# Nanobody substitutions against a bacterial STAS domain-containing protein

The target is a bacterial STAS domain-containing protein.

Target sequence: MVSITCEEHDGVIVMSVDGEFFLDSIDYAEEMWKKQVAKRPKVIGINCKNIKFVDSSAIGILVKFLHSAMRAHIEMIIYDLSGTILNVFKTAKLGNFFNIMNGKQFEKIYLQQGRRGPHKK

Starting nanobody, numbered sequentially along the chain: QVQLVESGGGLVQAGGSLRLSCAASGFTDSIKIMGWYRQAPGKEREFVAAINTIEGYTYYADSVKGRFTISRDNAKNTVYLQMNSLKPEDTAVYYCAVNRNNLFRHAEVYDYWGQGTQVTVSS

The two are predicted to dock like this:
């Protein structure tokens, strides 16, 4: 089972997924996804840093999310996949199907605004 | 070698129309996004429109939605941008770009770029 937390960053939503992403999480993940799509973001980043394991149902729902994002004019990015899970994606010929990057690259492209940090007095 | 050649730019009065073309050659089987960017003097390149080559989905910047239409000719590997109701703020060099992933809004994600075609909209 996973827990999912969502943060908004000026048209970018980050969905952070924590735990084991199996069949028992699919309905919950889809409910959370639909909730974020309804907000009409330009980008949804799926933070995978804390995903321990995935199965074929989790991969299947991620494919469904990608098509949903395309229809809704949303860029979907998956980032910080572990080496083990990334290899599963590559072996299944999914490495070029999904938009996969590391978290530093995602932050540089989508979360940096050139804005200052916290206010100094 | 992948080449992108833009055409169809020019001078037009505000409220007028132009149609841009971009012919891609040398690399077609792994292109997933074909798109248009523009760059006005002193500004960064900005997203205008994109089309997905497999599903046919189209994407537009808010500033052009309803005025611009992107389309594609699969047989010729050519993308078009029909620009209607042109405004002086649409004046820019327009660049064709292609991408082997499904990202389209940021210039950093594109693999290949054309040389650009000038569009000038007079008031």
């Amino acid at each position: 089972m996973v827990s999912i937390t969502c943060e908004e960053h000026d048209g970018v939503i980050v969905m952070s997924v924590d735990g084991e992403f199996f069949l028992d999480s699919i309905d919950y993940a889809e409910e959370m996804w639909k909730k974020q799509v309804a907000k009409r973001p330009k980008v949804i980043g799926i933070n995978c840093k804390n995903i321990k394991f995935v199965d074929s149902s989790a991969i299947g729902i991620l494919v469904k999310f990608l098509h949903s994002a395309m229809r809704a004019h949303i860029e979907m990015i998956i980032y910080d996949l572990s080496g083990t899970i990334l290899n599963v994606f590559k072996t299944a010929k999914l490495g070029n199907f999904f938009n996969i990057m590391n978290g530093k690259q995602f932050e540089k492209i989508y979360l940096q605004q050139g804005r200052r940090g916290p206010h100094k007095k | 070698q992948v080449q992108l050649v833009e055409s169809g730019g020019g001078l037009v009065q505000a409220g007028g129309s132009l149609r841009l073309s971009c012919a891609a050659s040398g690399f077609t089987d792994s292109i997933k996004i074909m798109g248009w960017y523009r760059q006005a003097p002193g500004k960064e390149r900005e997203f205008v429109a994109a089309i997905n080559t497999i599903e046919g989905y189209t994407y537009y910047a808010d500033s052009v939605k309803g005025r611009f239409t992107i389309s594609r000719d699969n047989a010729k590997n050519t993308v078009y941008l029909q620009m209607n109701s042109l405004k002086p703020e649409d004046t820019a060099v327009y660049y064709c770009a292609v991408n082997r992933n499904n990202l389209f809004r940021h210039a950093e994600v594109y693999d290949y770029w054309g040389q650009g075609t000038q569009v000038t909209v007079s008031s």

All structures and outcomes are computed rather than measured, with each effect judged by comparing predicted interfaces.

## 1. N101L

The first trial makes N101L in the nanobody's CDR3, where the asparagine only grazes target N99. The substitution is predicted to be advantageous and enters the baseline, the best design so far. Leucine rests against N99, suggesting that its slightly bulkier, nonpolar side chain fits this target loop more closely.

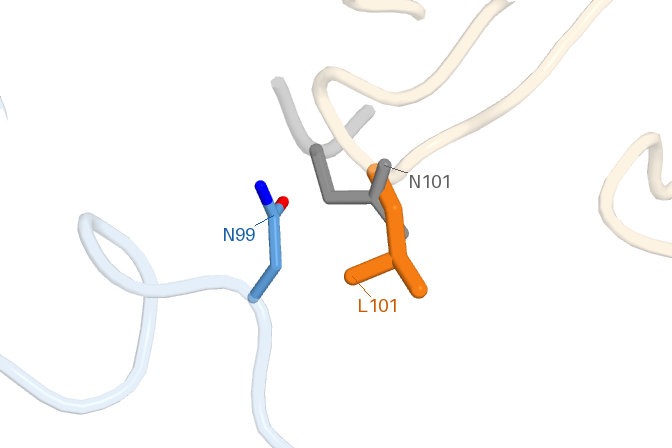
N101L beside target N99, with the old side chain gray, the new one orange and target residues blue. Only one of the repeated predictions is pictured each time, with dashes for its possible hydrogen bonds; a bond that most other predictions lack is treated as absent in the text.

## 2. N102P and F104T

N102P and F104T alter CDR3 residues whose backbones hydrogen-bond to target N99 and E75, respectively; F104 also packs against E75. The pair is predicted to be severely damaging, and no reliable binding pose emerges. Proline may distort the loop, or threonine may be too small to replace the ring.

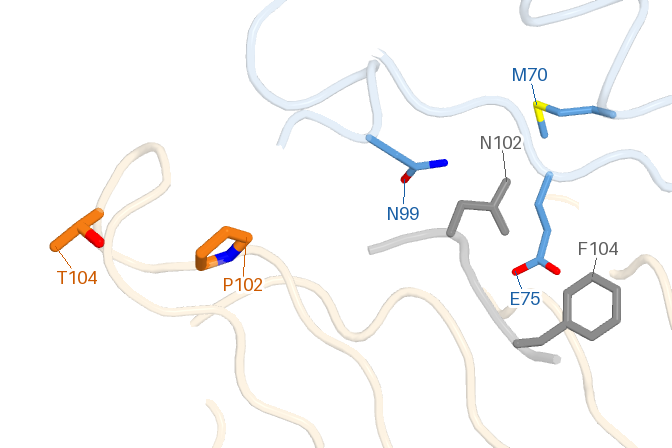
F104T and N102P overlaid on the baseline pose, with target M70, E75 and N99.

## 3. F104N

F104N alone replaces the ring lying against target E75, a strand residue. This is predicted to be highly damaging, leaving the nanobody's placement uncertain. Since asparagine could make the same backbone hydrogen bond, the large side chain itself probably matters.

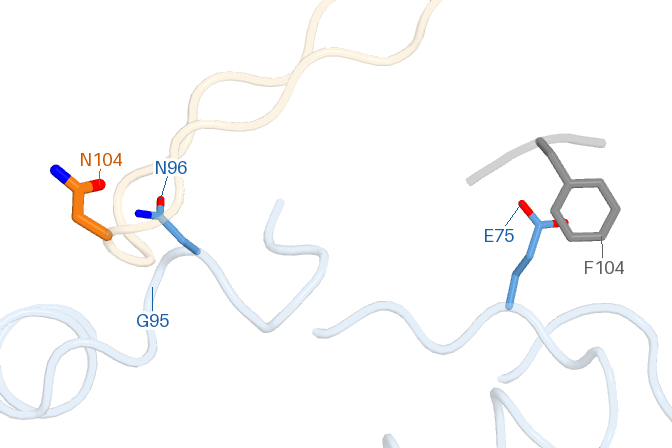
F104N overlaid on the baseline pose, with target E75, G95 and N96.

## 4. Y57W, Y59W, L101N and F104Y

Y57W and Y59W enlarge CDR2 rings touching target M70 and H73, while L101N and F104Y alter residues touching target N99 and E75. Together they are predicted to be strongly damaging. No dependable complex is modelled; undoing the favorable leucine may contribute, as may crowding by larger rings.

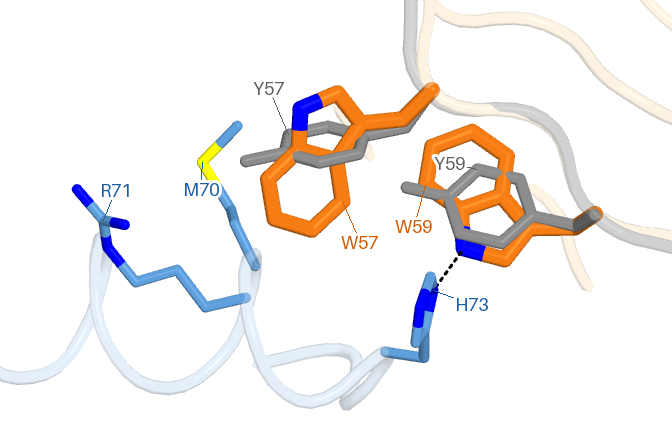
Y57W and Y59W with target M70, R71 and H73.

## 5. E55A, Y57D, L101I and V109R

E55A and Y57D replace residues packed against target M70, while L101I and V109R change the partners of target N99 and I109. The combination is predicted to be very damaging, with no trustworthy pose. Placing new charges beside nonpolar methionine and isoleucine is one possible cause.

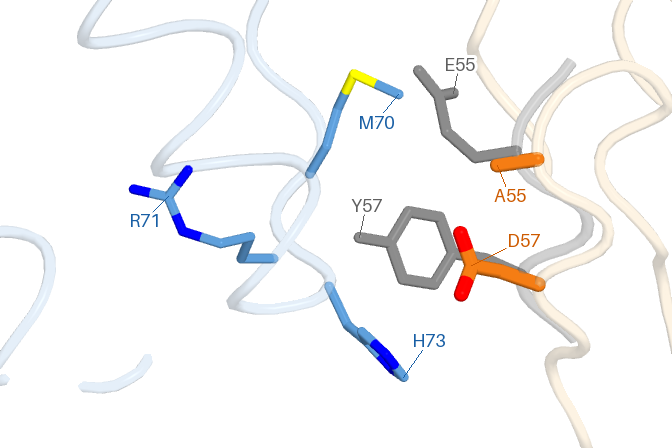
Y57D and E55A overlaid on the baseline pose, with target M70, R71 and H73.

## 6. Y57S, T58I, N102S and F104Y

In CDR2, Y57S removes a ring from target M70, and T58I changes a residue skimming target H73. N102S and F104Y alter the CDR3 residues bonded to target N99 and E75. This set is predicted to be severely damaging. The binding arrangement is unresolved, so no contact identifies the cause.

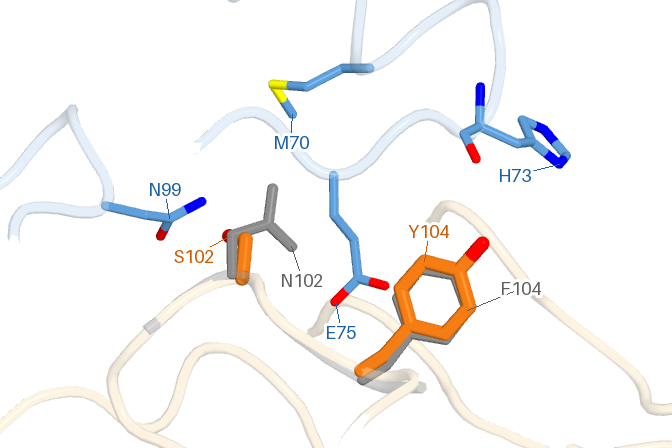
N102S and F104Y overlaid on the baseline pose, with target M70, H73, E75 and N99.

## 7. N102F and F104W

N102F and F104W enlarge the residues whose backbones bond to target N99 and E75. The pair is predicted to be highly advantageous and joins the baseline.

Both backbone bonds persist. F102 lies against target L66 and M70, W104 spreads across target H73, I74 and E75, and nanobody Y59 gains a hydrogen bond to the M70 backbone. The added aromatic bulk plausibly buries more nonpolar surface while preserving the loop's alignment, although this trial cannot divide the credit.

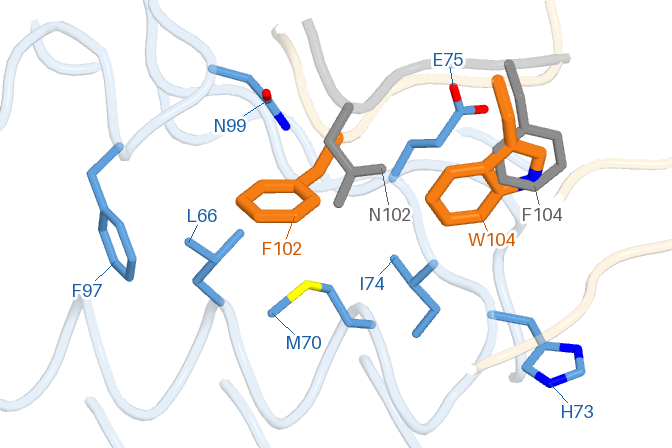
N102F and F104W with target L66, M70, H73, I74, E75, F97 and N99.

## 8. L101S

L101S puts a small polar residue where leucine meets target N99. It is predicted to be damaging. Serine scarcely reaches N99, and the nanobody also loses the Y59 hydrogen bond and its packing against target L66 and I74. Bulk at 101 may therefore help seat other parts of the interface.

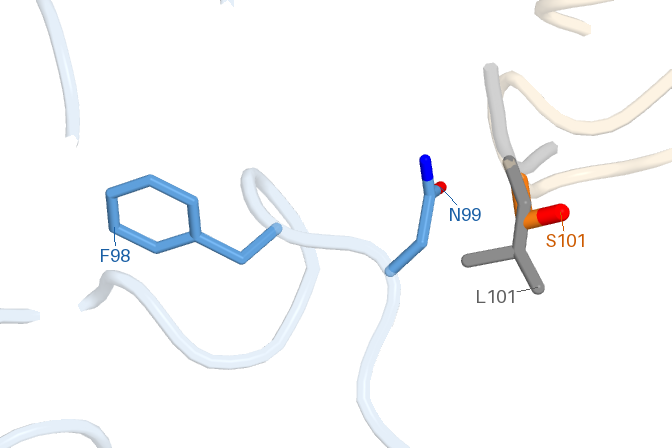
L101S with target F98 and N99.

## 9. Y59H, L101F, W104L and V109A

Y59H changes the residue bonded to target M70, and W104L removes the ring spanning target H73 to E75. L101F and V109A alter the partners of target N99 and I109. The result is predicted to be strongly damaging, and the nanobody cannot be placed with confidence. Losing tryptophan is a plausible contributor, but it is not isolated here.

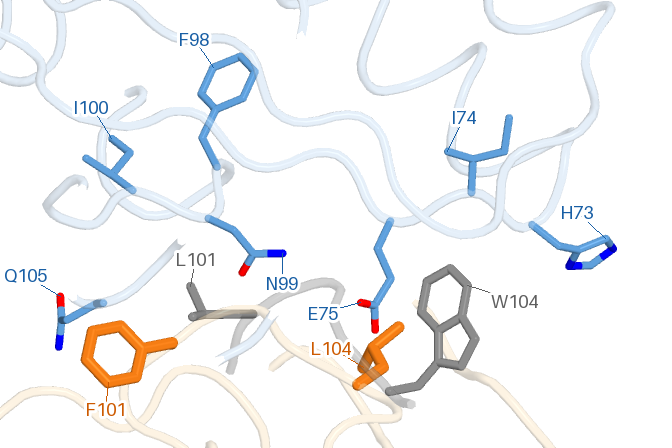
W104L and L101F with target H73, I74, E75, F98, N99, I100 and Q105.

## 10. D29S, R100K, F102Y and V109T

D29S in CDR1 and R100K in CDR3 affect residues without consistent target contact. F102Y adds a hydroxyl to the ring against target L66 and M70, and V109T introduces one beside target I109. The set is predicted to be advantageous, and all four are carried forward.

Y102 keeps M70 and the backbone bond to target N99 but loses L66. T109 still meets I109, while S29 and K100 remain unengaged. These contacts do not explain the gain.

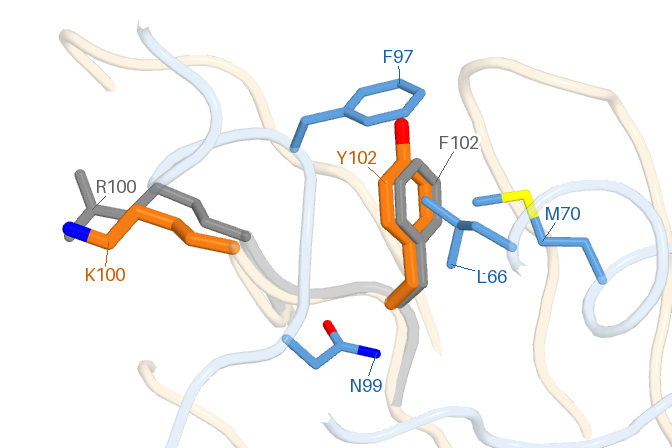
F102Y and R100K with target L66, M70, F97 and N99.

## 11. S29D, Y102N, H106R and T109F

S29D reverts a noncontacting residue, and Y102N removes the ring against target M70. H106R changes a partner of target I109 and Y110, and T109F another partner of I109. This is predicted to be damaging.

F109 reaches target M101, I109 and Y110, and new packing appears at target H67, M70 and N96. However, N102 leaves M70, nanobody L101 and E108 lose their packing, and nanobody R105 loses its salt bridge to target E75. These losses apparently outweigh the additions.

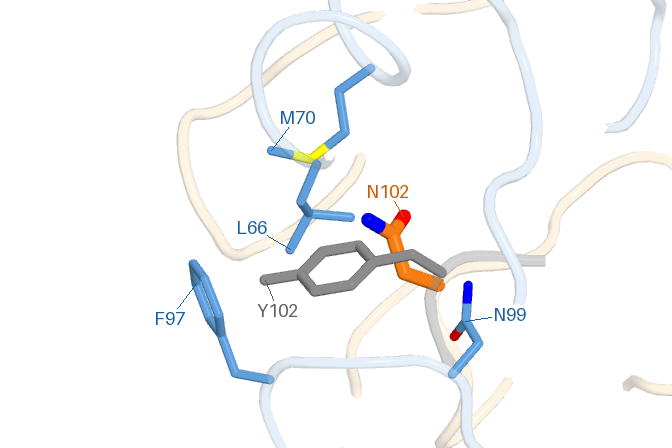
Y102N with target L66, M70, F97 and N99.

## 12. K32I, Y57L, Y59P and R105L

K32I and Y59P replace residues hydrogen-bonded to the target backbone at N96 and M70, and Y57L replaces the ring against target M70 and R71. R105L removes the arginine that pairs with target E75 and bonds to the target backbone at K42 and H73. The combination is predicted to be severely damaging. No credible pose remains, perhaps because the nonpolar replacements cannot supply side-chain hydrogen bonds.

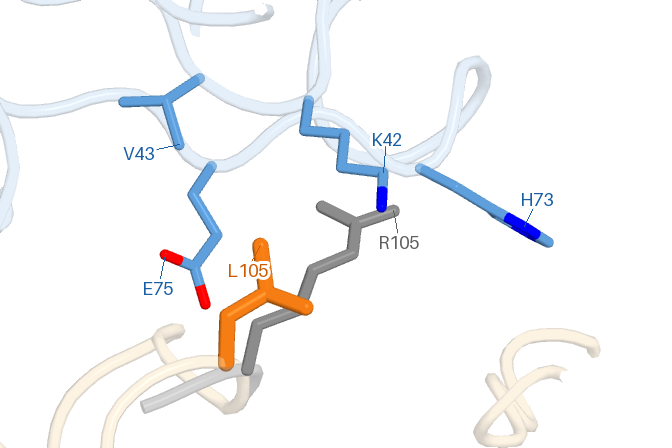
R105L with target K42, V43, H73 and E75.

## 13. A107P

A107P changes a CDR3 residue with no persistent target contact. It is predicted to be tolerated, and the baseline keeps alanine. Proline likewise stays clear of the target, and the loop seems to accommodate its restricted backbone.

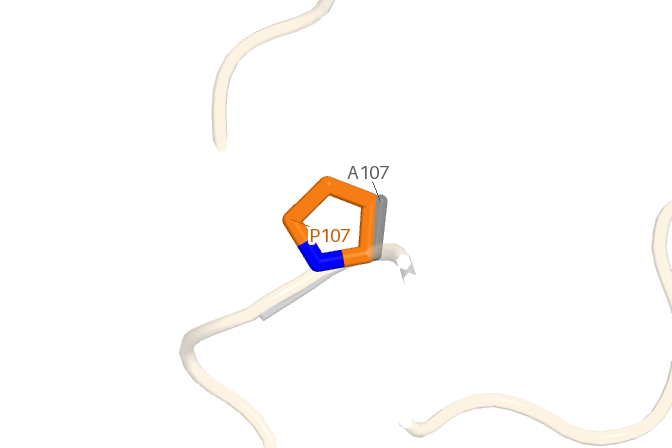
A107P, with no target residue near enough to draw.

## 14. L101N and Y102F

L101N and Y102F restore earlier residues at the positions touching target N99 and M70. Together they are predicted to be very damaging. F102 retains its backbone bond and meets target M70 and F97, but N101 only brushes N99. Trials 1 and 8 point toward the loss of leucine, though the missing hydroxyl may also matter.

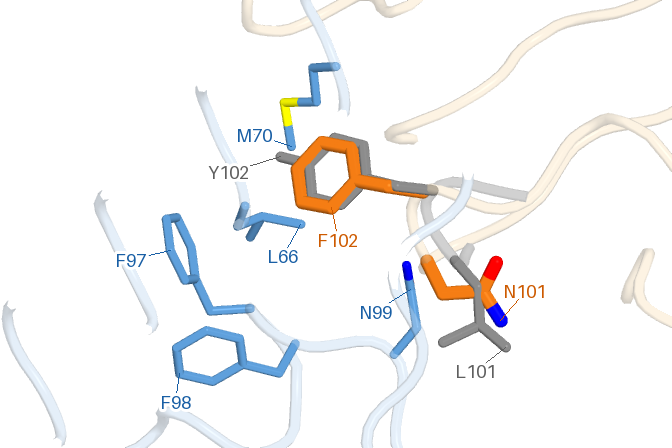
Y102F and L101N with target L66, M70, F97, F98 and N99.

## 15. Y57F

Y57F removes the hydroxyl from the ring lying on target helix residues M70 and R71. The substitution is predicted to be tolerated but is not retained. Phenylalanine preserves both contacts, suggesting that the hydroxyl is dispensable.

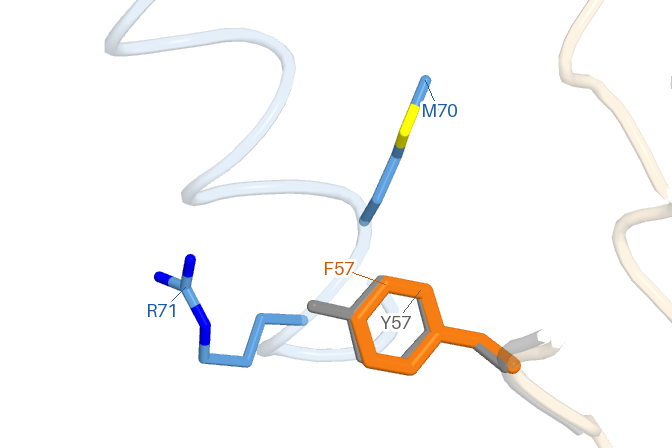
Y57F with target M70 and R71.

## 16. N52I and L101H

N52I changes a CDR2 residue grazing target M70, and L101H replaces the leucine against target N99. The pair is predicted to be tolerated, leaving the baseline unchanged. I52 packs against M70, while H101 only skims target G95, F98 and N99. A gain at 52 may offset a loss at 101, or histidine may be bulky enough to replace leucine.

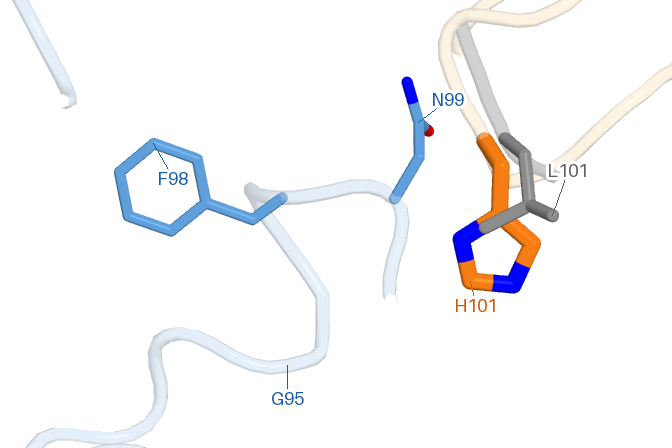
L101H with target G95, F98 and N99.

## 17. W104F

W104F shrinks the ring system covering target H73, I74 and E75. This single reversion is predicted to be strongly damaging. Phenylalanine keeps only the E75 contacts, and nanobody Y59 loses its bond to target M70. Tryptophan's broader surface thus appears important both locally and in positioning CDR2.

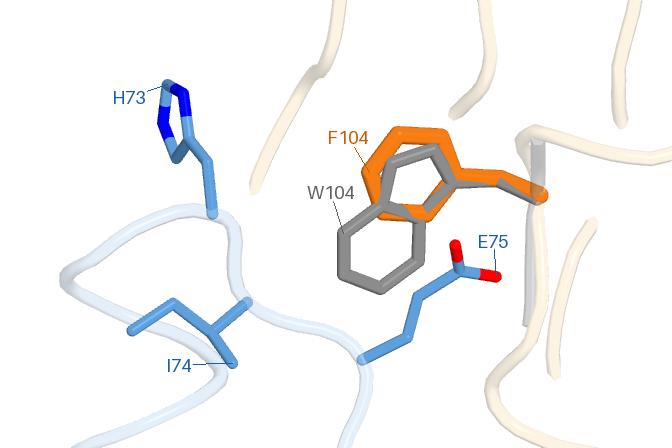
W104F with target H73, I74 and E75.

## 18. E55Y, R105H, E108I and T109G

E55Y enlarges a residue lightly touching target H67 and M70, and R105H replaces the arginine engaging target K42, H73 and E75. E108I and T109G alter residues resting on target I109. The set is predicted to be highly damaging, with no well-defined pose. Histidine, shorter and mostly uncharged, probably cannot reproduce arginine's bonds, and glycine offers no side chain for packing.

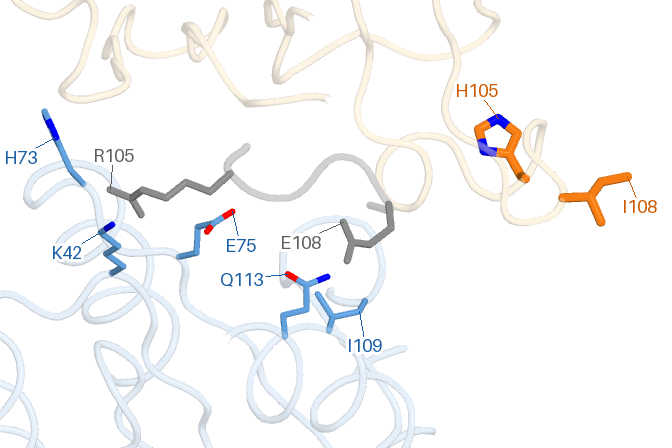
R105H and E108I overlaid on the baseline pose, with target K42, H73, E75, I109 and Q113.

## What the predictions favor

The best design is the baseline from trial 10, carrying D29S, R100K, N101L, N102Y, F104W and V109T. Its interface is confidently modelled, and the substitutions together are predicted to be highly advantageous over the start.

Final nanobody: QVQLVESGGGLVQAGGSLRLSCAASGFTSSIKIMGWYRQAPGKEREFVAAINTIEGYTYYADSVKGRFTISRDNAKNTVYLQMNSLKPEDTAVYYCAVNKLYLWRHAETYDYWGQGTQVTVSS

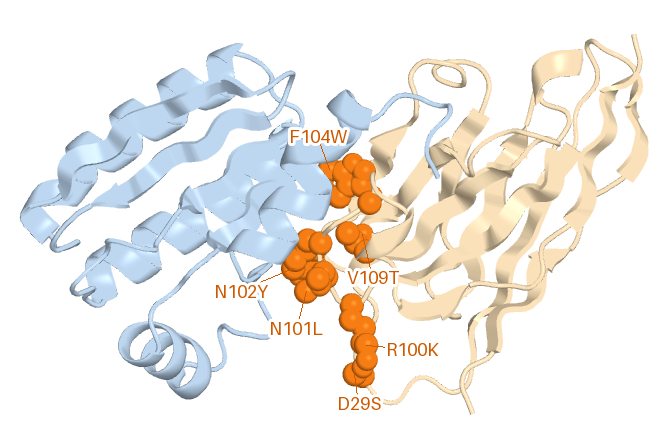
The final complex, with the target pale blue, the nanobody pale orange and side chains differing from the start as orange spheres.

The predictions favor a CDR3 whose backbone bonds to target N99 and E75, with large side chains packed around those bonds. The clearest preferences are tryptophan at 104, covering target H73 to E75, and leucine at 101, against N99. An aromatic residue at 102 beside target M70 and arginine at 105 paired with E75 also appear favored, although both are tested only in combinations.

Around this core, the nanobody places tyrosine or phenylalanine at 57 against the target helix, and bonds K32 and Y59 to the target backbone. Its L103, never varied, lies on the target strand, while its H106, E108 and T109 gather at target I109.

The predictions disfavor shrinking nanobody residue 104 or placing a small polar residue at 101. More tentatively, they argue against proline at 102, against replacing R105, and against trading core interactions for additional peripheral contacts.